User: A tyrosine stands out from a helix of Autophagy-related protein 8 from Schizosaccharomyces pombe, in the middle of the surface a minibinder is modelled to cover. What surrounds it?

Target: MRSQFKDDFSFEKRKTESQRIREKYPDRIPVICEKVDKSDIAAIDKKKYLVPSDLTVGQFVYVIRKRIKLSPEKAIFIFIDEILPPTAALMSTIYEEHKSEDGFLYITYSGENTFG

Starting binder: MTTYEKIKAAKTLEEALEAIMGPFESKEEIRAALKYLLEKYGPEHEDEIIEAGLLAAVGLVDGEEAMKLVANAEQLAEFRRMIERYDRAARRQ

In silico complex, binder last:
């Protein structure tokens, strides 16, 4: 899936920004979080997050859930490289393995537990 | 000047949320900052303030403790239910 953030900003600008973040906030991970295009879940109004290295996936999902004001009965899932990570995983571990060449970690969310 | 004092000196919520990324010396300082921000800018900004508080708390205390620092009992129960639902769905992958 193509990222709106990648469409809005050149590779050079994205790389410069991720480097700036890592230099200024070395214990924070630059994350881009966007809705899967076809999902009927609410779109998020903030896509760039600076998350601490010790944050778990579950805690991040909770942040996104609250940001979009999702009703308690509705599910939300995140995907990284089309893989649905377990909630106990650390964001820092995922970042090192899945970060993009521009230095950002790209995450999509959906109301469905399958990518796409 | 402490991170809490910087937060109180901020003129806008945006400035306060940038200041909250600084170091906290104790969980009591985080609680004071959150109480201040919620009283001044809530309820319209409650979720944004809780988001920032959780991110600050994780740098000082571990996972479940960080949630307890920023979340009330109902929010903690919601978090635990979300985790169970998510992990069950993830195991089907």
């Amino acid at each position: 899936m193509r990222s709106q953030f990648k469409d809005d900003f050149s590779f050079e600008k994205r790389k410069t920004e991720s480097q700036r973040i890592r230099e200024k906030y070395p214990d924070r991970i630059p994350v881009i979080c966007e809705k899967v295009d076809k999902s009927d879940i609410a779109a998020i109004d903030k896509k760039k997050y600076l998350v601490p290295s010790d944050l778990t996936v579950g805690q991040f999902v909770y942040v996104i859930r609250k940001r979009i004001k999702l009703s308690p009965e509705k599910a939300i899932f995140i995907f990284i490289d089309e893989i649905l990570p377990p909630t106990a995983a650390l964001m820092s571990t995922i970042y090192e393995e899945h970060k993009s060449e521009d230095g950002f970690l790209y995450i999509t969310y959906s109301g469905e537990n399958t990518f796409g | 000047m402490t991170t809490y004092e910087k937060i109180k000196a901020a003129k806008t919520l945006e400035e306060a949320l940038e200041a909250i990324m600084g170091p906290f010396e104790s969980k009591e300082e985080i609680r004071a900052a959150l109480k201040y921000l919620l009283e001044k800018y809530g309820p319209e900004h409650e979720d944004e303030i809780i988001e920032a508080g959780l991110l600050a708390a994780v740098g000082l205390v571990d996972g479940e403790e960080a949630m307890k620092l920023v979340a009330n009992a109902e929010q903690l129960a919601e978090f635990r239910r979300m985790i169970e639902r998510y992990d069950r769905a993830a195991r089907r992958q």

Reply: That is target Y62, touched by binder M67, F79 and M82. To one side, binder helix 4 lies across target Y49, P52 and L55; to the other, helix 6 reaches target F77, L84 and T87. All structures and binding effects here are computed, not measured.

User: Binder Y86, in helix 6, rests against target V61, F77, L84 and T87 and hydrogen-bonds to the target backbone. Is predicted binding lower or higher after Y86→M?

Reply: Neither; essentially the same, so the start remains the current lead. Methionine keeps target V61 and T87 but loses the hydrogen bonds. A flexible hydrophobic chain apparently does enough to stand in for the ring.

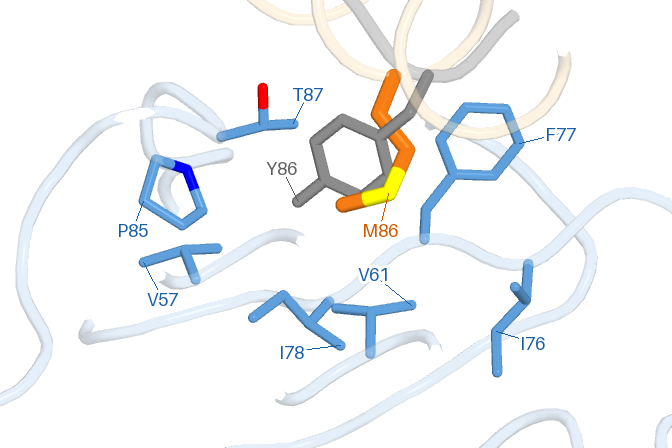
Binder Y86→M near target V61, F77 and T87, with the old side chain gray, the new one orange and target residues blue. Throughout, dashed lines are the polar contacts of just the one model drawn; the text counts only contacts that most of the models share.

User: Binder M82, also in helix 6, touches target G58, V61, Y62 and R65. Is the M82→E variant an improvement?

Reply: Yes, a predicted improvement, and it becomes the current lead. Glutamate keeps only target R65, now with a salt bridge. Pairing with that positive charge probably outweighs the lost nonpolar contact.

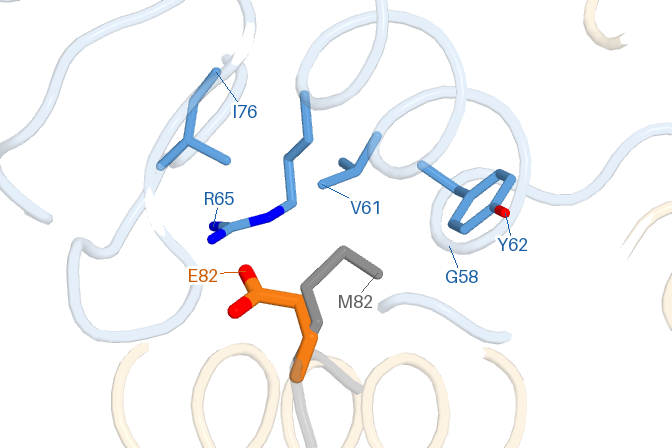
Binder M82→E beside target V61, Y62 and R65.

User: Binder L55, in helix 4, meets target P52 and L55. Up, down or flat: binding after L55→F together with E82→M, which replaces the partner of target R65?

Reply: Up, in the prediction, and this is now the current lead. Phenylalanine keeps the leucine's contacts and adds target L50, V51 and V63, while methionine returns to target V61, Y62 and R65. This variant differs from the start only by L55→F, so the ring accounts for the gain over the start, probably by filling a hydrophobic pocket more completely.

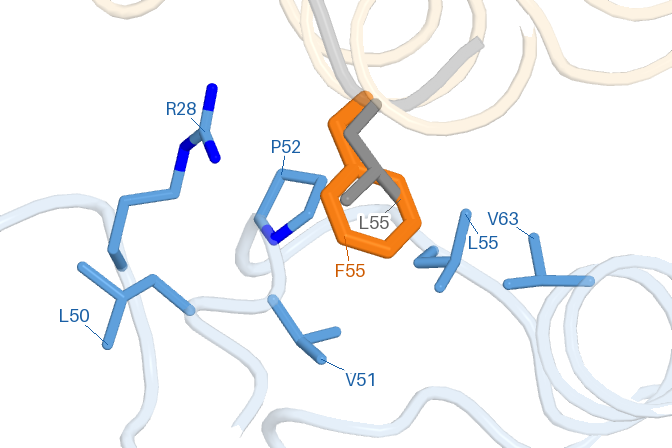
Binder L55→F among target L50, V51, P52, L55 and V63.

User: Binder M67, in helix 5, lies against target Q59 and Y62. In short, what is the expected effect of M67→N?

Reply: It is expected to diminish binding, so methionine stays. Asparagine hydrogen-bonds to target Q59 but leaves Y62, and binder G63 loses its backbone bond to that glutamine. A short polar amide is likely a poor cover for the target's aromatic ring.

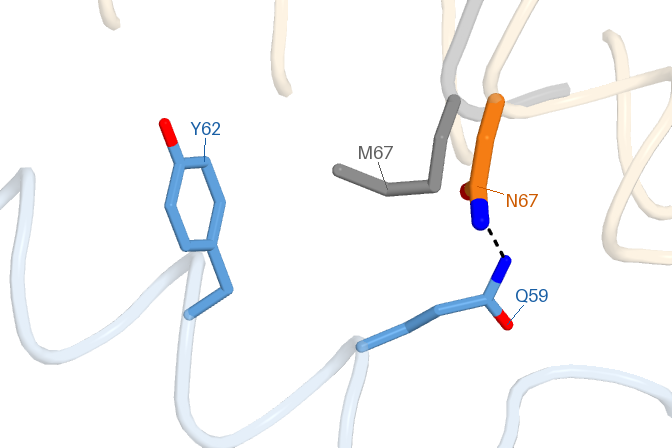
Binder M67→N beside target Q59 and Y62.

User: Binder I83, in helix 6, contacts target G58 and T87. Is binding lower or higher after I83→E?

Reply: Slightly higher, as modelled, and the change joins the current lead. Glutamate touches the same residues, and binder A89 gains a backbone hydrogen bond to target N113. The local contacts don't explain this small gain.

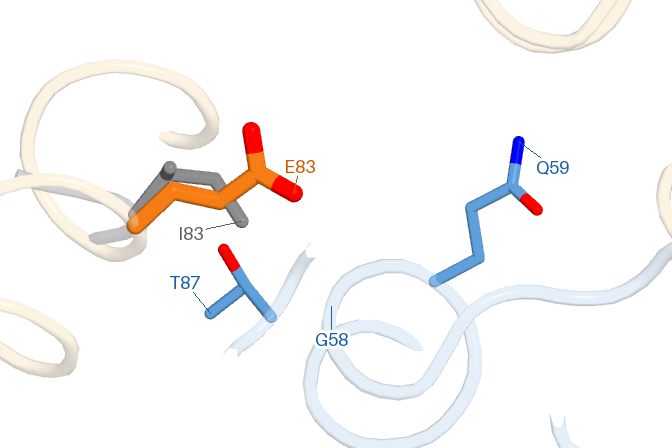
Binder I83→E near target G58, Q59 and T87.

User: Binder V58, in helix 4, sits against target P52, D54 and L55. Does V58→I improve on the current lead?

Reply: No, it is predicted to be on par, and valine stays. Isoleucine meets the same residues, while binder L54 loses touch with target L55 and binder G63 loses its bond to target Q59. The extra carbon seems to find nothing more to fill.

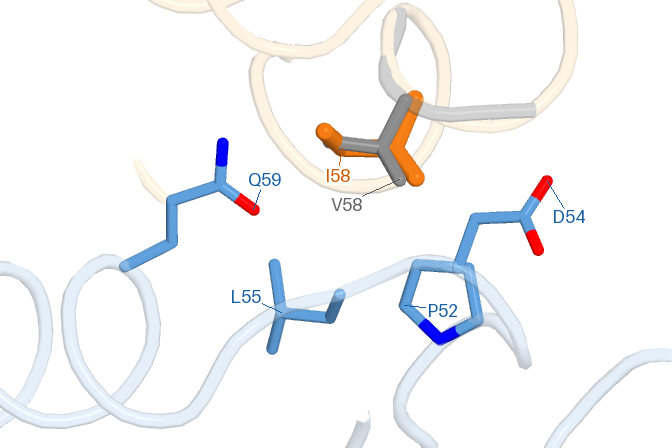
Binder V58→I beside target P52, D54 and L55.

User: Binder A71, in a loop, only grazes target Y62, and binder A90, in helix 6, touches target L84. Up, down or flat after A71→L with A90→V?

Reply: Flat, by the prediction, so neither is kept. Leucine settles against target Y62, and valine spans target L84 and P86. However, binder M67 loses target Y62, and binder D47 its salt bridge to target K66, so gains and losses may cancel.

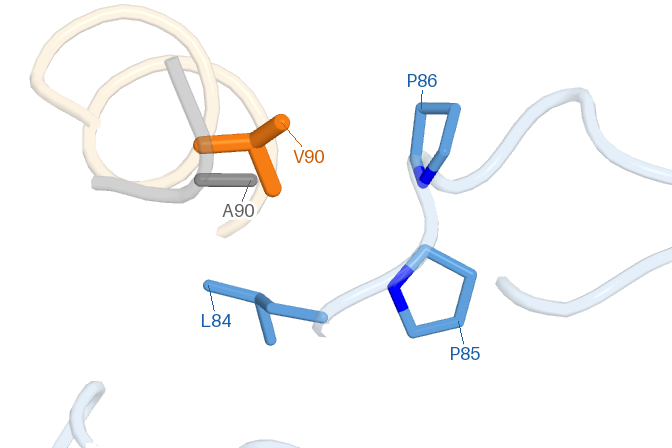
Binder A90→V near target L84, P85 and P86.

User: Binder E51, in helix 4, forms salt bridges with target K46 and R67 and leans on target Y49 and V63. What is the expected effect of E51→W?

Reply: Weaker binding is expected, and the change is dropped. Tryptophan touches target K46, Y49 and V63 without the salt bridges, and binder D47 and I50 lose their hold on target K66. The bulky ring may disturb how this part of the helix sits.

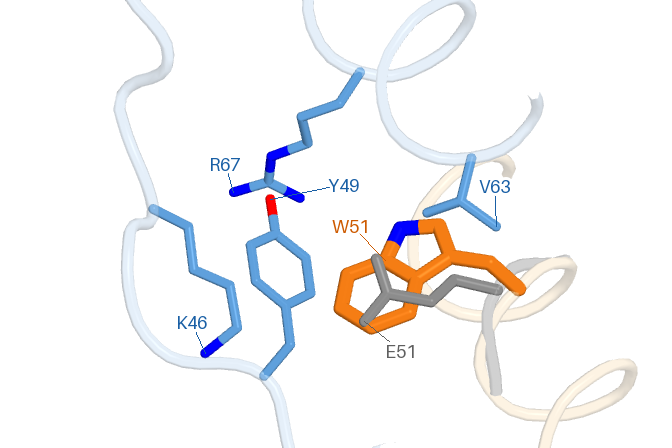
Binder E51→W among target K46, Y49, V63 and R67.

User: Binder D47, in helix 4, pairs with target K66 and K69. Binder Y86 now contacts target I76, F77, L84 and T87 and bonds to the backbone of P85. Is binding lower or higher after D47→E with Y86→Q?

Reply: Far lower, in the prediction, and the current lead stands. Glutamate still touches target K66 but forms a salt bridge only with K69. Glutamine finds no lasting contact, and the binder shifts on the target. Since methionine is tolerated at binder position 86, losing hydrophobic character there is a plausible cause, though the two changes aren't separated.

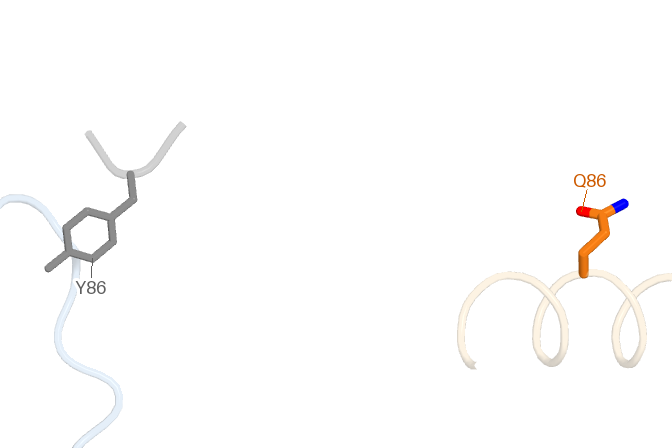
Binder Y86→Q, with the old binder laid onto the new pose.

User: Binder A56, in helix 4, just brushes target R28. Is the A56→Q variant an improvement?

Reply: No, its computed binding is on par, and alanine stays. Glutamine hydrogen-bonds to target R28, but binder E18 loses target K24 and Y25, and binder M21 loses target L50. The new bond may merely offset those losses along helix 2.

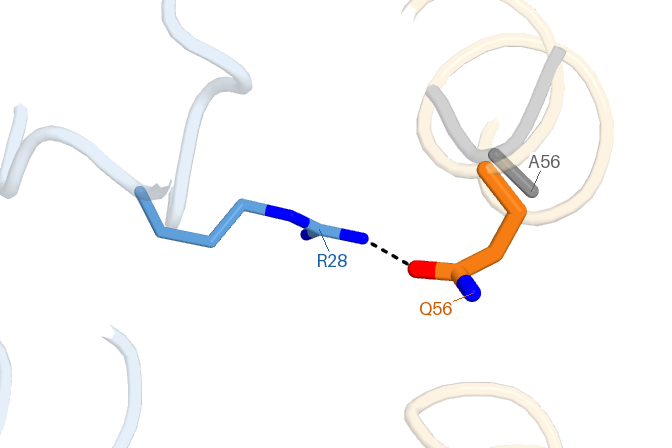
Binder A56→Q beside target R28.

User: Back to binder M67, against target Q59 and Y62. Up, down or flat after M67→I?

Reply: Flat, as modelled, so the current lead is unchanged. Isoleucine keeps both contacts. Set beside the asparagine result, this suggests that nonpolar character matters more here than exact shape.

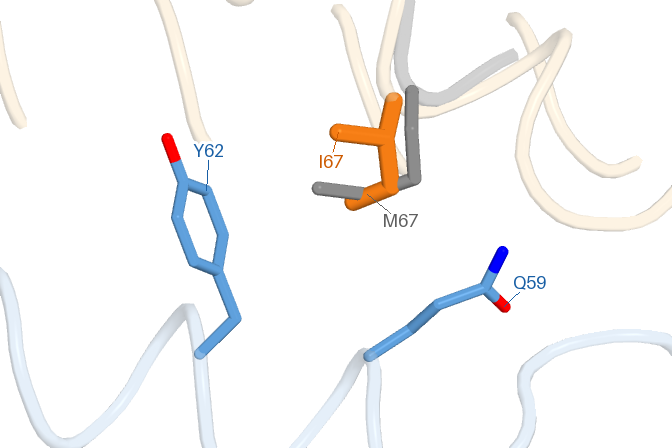
Binder M67→I beside target Q59 and Y62.

User: Binder R85, in helix 6, hydrogen-bonds to the backbone of target P72 and sits near the like charge of target R65. What is the expected effect of R85→A?

Reply: Essentially no effect is expected, and arginine stays. Alanine makes no stable contact, while binder A89, R92 and Q93 reach target F115. Relief from charge repulsion may balance the lost hydrogen bond.

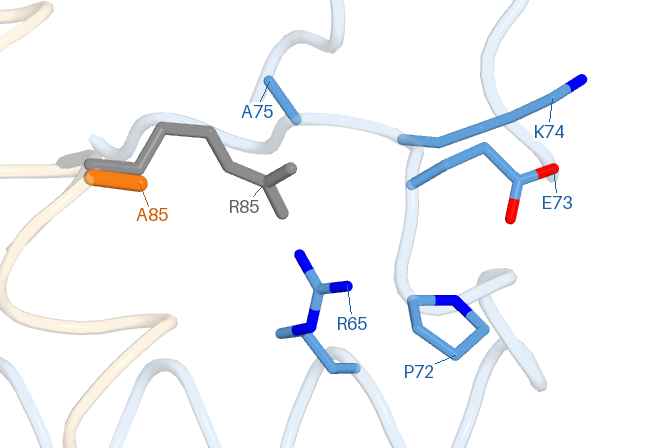
Binder R85→A near target R65, P72 and E73.

User: Consider binder E51 again, paired with target K46 and R67 and touching Y49 and V63. Is binding lower or higher after E51→M?

Reply: Neither; it is predicted to be about the same, and glutamate stays. Methionine keeps target Y49 and V63 with no salt bridges. Those charge pairs therefore look replaceable, and tryptophan's setback more likely reflects its size or shape.

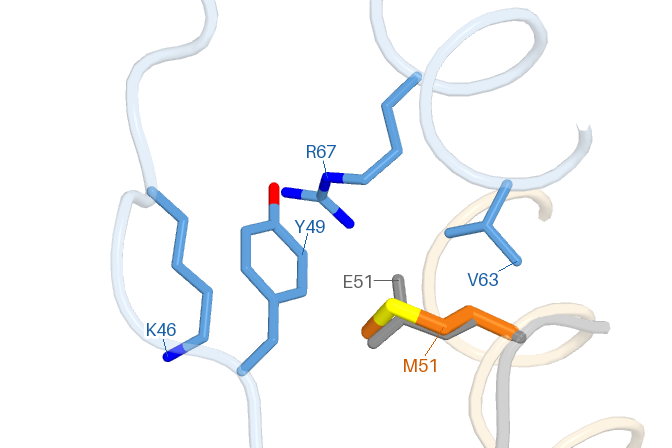
Binder E51→M among target K46, Y49, V63 and R67.

User: Binder F79, in helix 6, covers target G58, Q59 and Y62. Does F79→Y improve on the current lead?

Reply: No, the prediction puts it level, and it isn't carried forward. Tyrosine keeps those contacts and adds a hydrogen bond to the backbone of target Q59. A hydroxyl gives up bonds to water on entering an interface, which may leave little net gain.

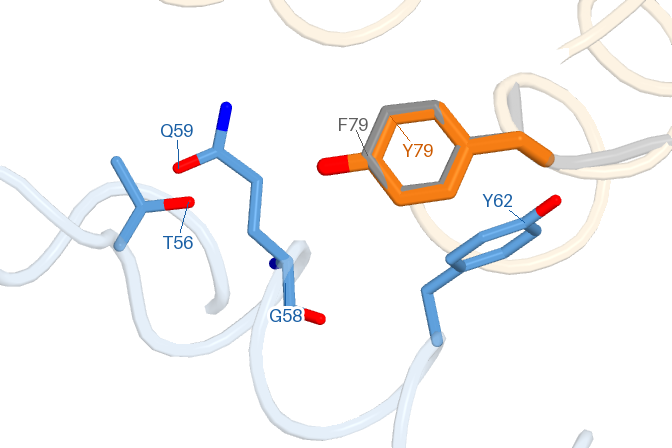
Binder F79→Y near target G58, Q59 and Y62.

User: Binder F55 nestles among target L50, V51, P52, L55 and V63. Binder A89, in helix 6, touches target F77 and N113, with a backbone bond to the latter. Up, down or flat after F55→L with A89→E?

Reply: Far down, as computed, and neither is kept. Leucine reaches only target P52 and L55, and binder D47 and I50 let go of target K66. Glutamate stays against target F77 and adds a hydrogen bond to N113. The earlier gain from phenylalanine points to an underfilled pocket, although A89→E may contribute.

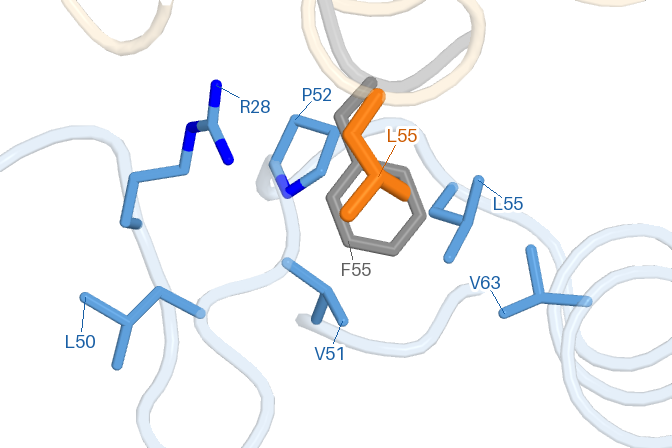
Binder F55→L among target L50, V51, P52, L55 and V63.

User: Binder E18, in helix 2, forms a salt bridge with target K24 and a hydrogen bond with Y25. Binder M82 touches target V61 and R65. What is the expected effect of E18→Y with M82→Y?

Reply: The pair is expected to diminish binding, so the current lead holds. Binder Y18 loses both polar links and only skims target Y25. Binder Y82 keeps methionine's contacts and hydrogen-bonds to target R65 and the backbone of I76. Lost pairing at position 18 or crowding at 82 could be responsible; this variant can't tell them apart.

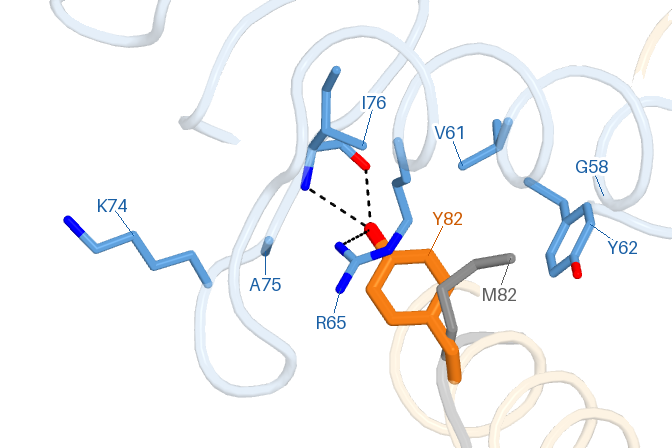
Binder M82→Y near target V61, R65 and I76.

User: Which design comes out best overall?

Reply: The one carrying L55→F and I83→E, which is predicted to bind far better than the start and has a confidently modelled interface.

Its sequence: MTTYEKIKAAKTLEEALEAIMGPFESKEEIRAALKYLLEKYGPEHEDEIIEAGLFAAVGLVDGEEAMKLVANAEQLAEFRRMEERYDRAARRQ

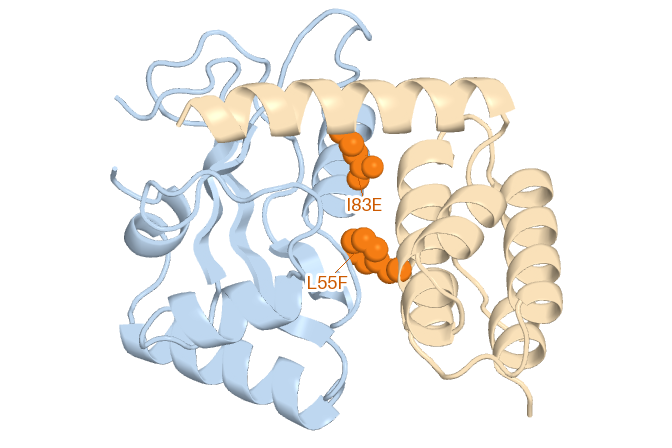
The whole final complex, with the target pale blue, the binder pale orange, and binder F55 and E83 as orange spheres.

User: What does this target want from a binder?

Reply: Most clearly, the predictions favor phenylalanine over leucine at binder position 55, in the pocket lined by target L50, V51, P52, L55 and V63. They also favor nonpolar contact with target Y62, from methionine or isoleucine at binder 67, with either phenylalanine or tyrosine serving at 79. At binder 86, tyrosine or methionine maintains contact around target T87.

Charge plays a less uniform part. Glutamate at binder 83 helps slightly. At binder 82, facing target R65, it beats methionine in the starting design, but it is untested alongside binder F55. Binder 51 accepts glutamate or methionine, both slender enough to lie against target Y49 and V63.

The predictions disfavor bulky tryptophan at binder 51 and short, polar asparagine at 67, as well as the pairs D47→E with Y86→Q and E18→Y with M82→Y. Extra hydrogen bonds from binder 56 or 79, or extra bulk at 58, 71 and 90, bring no predicted gain.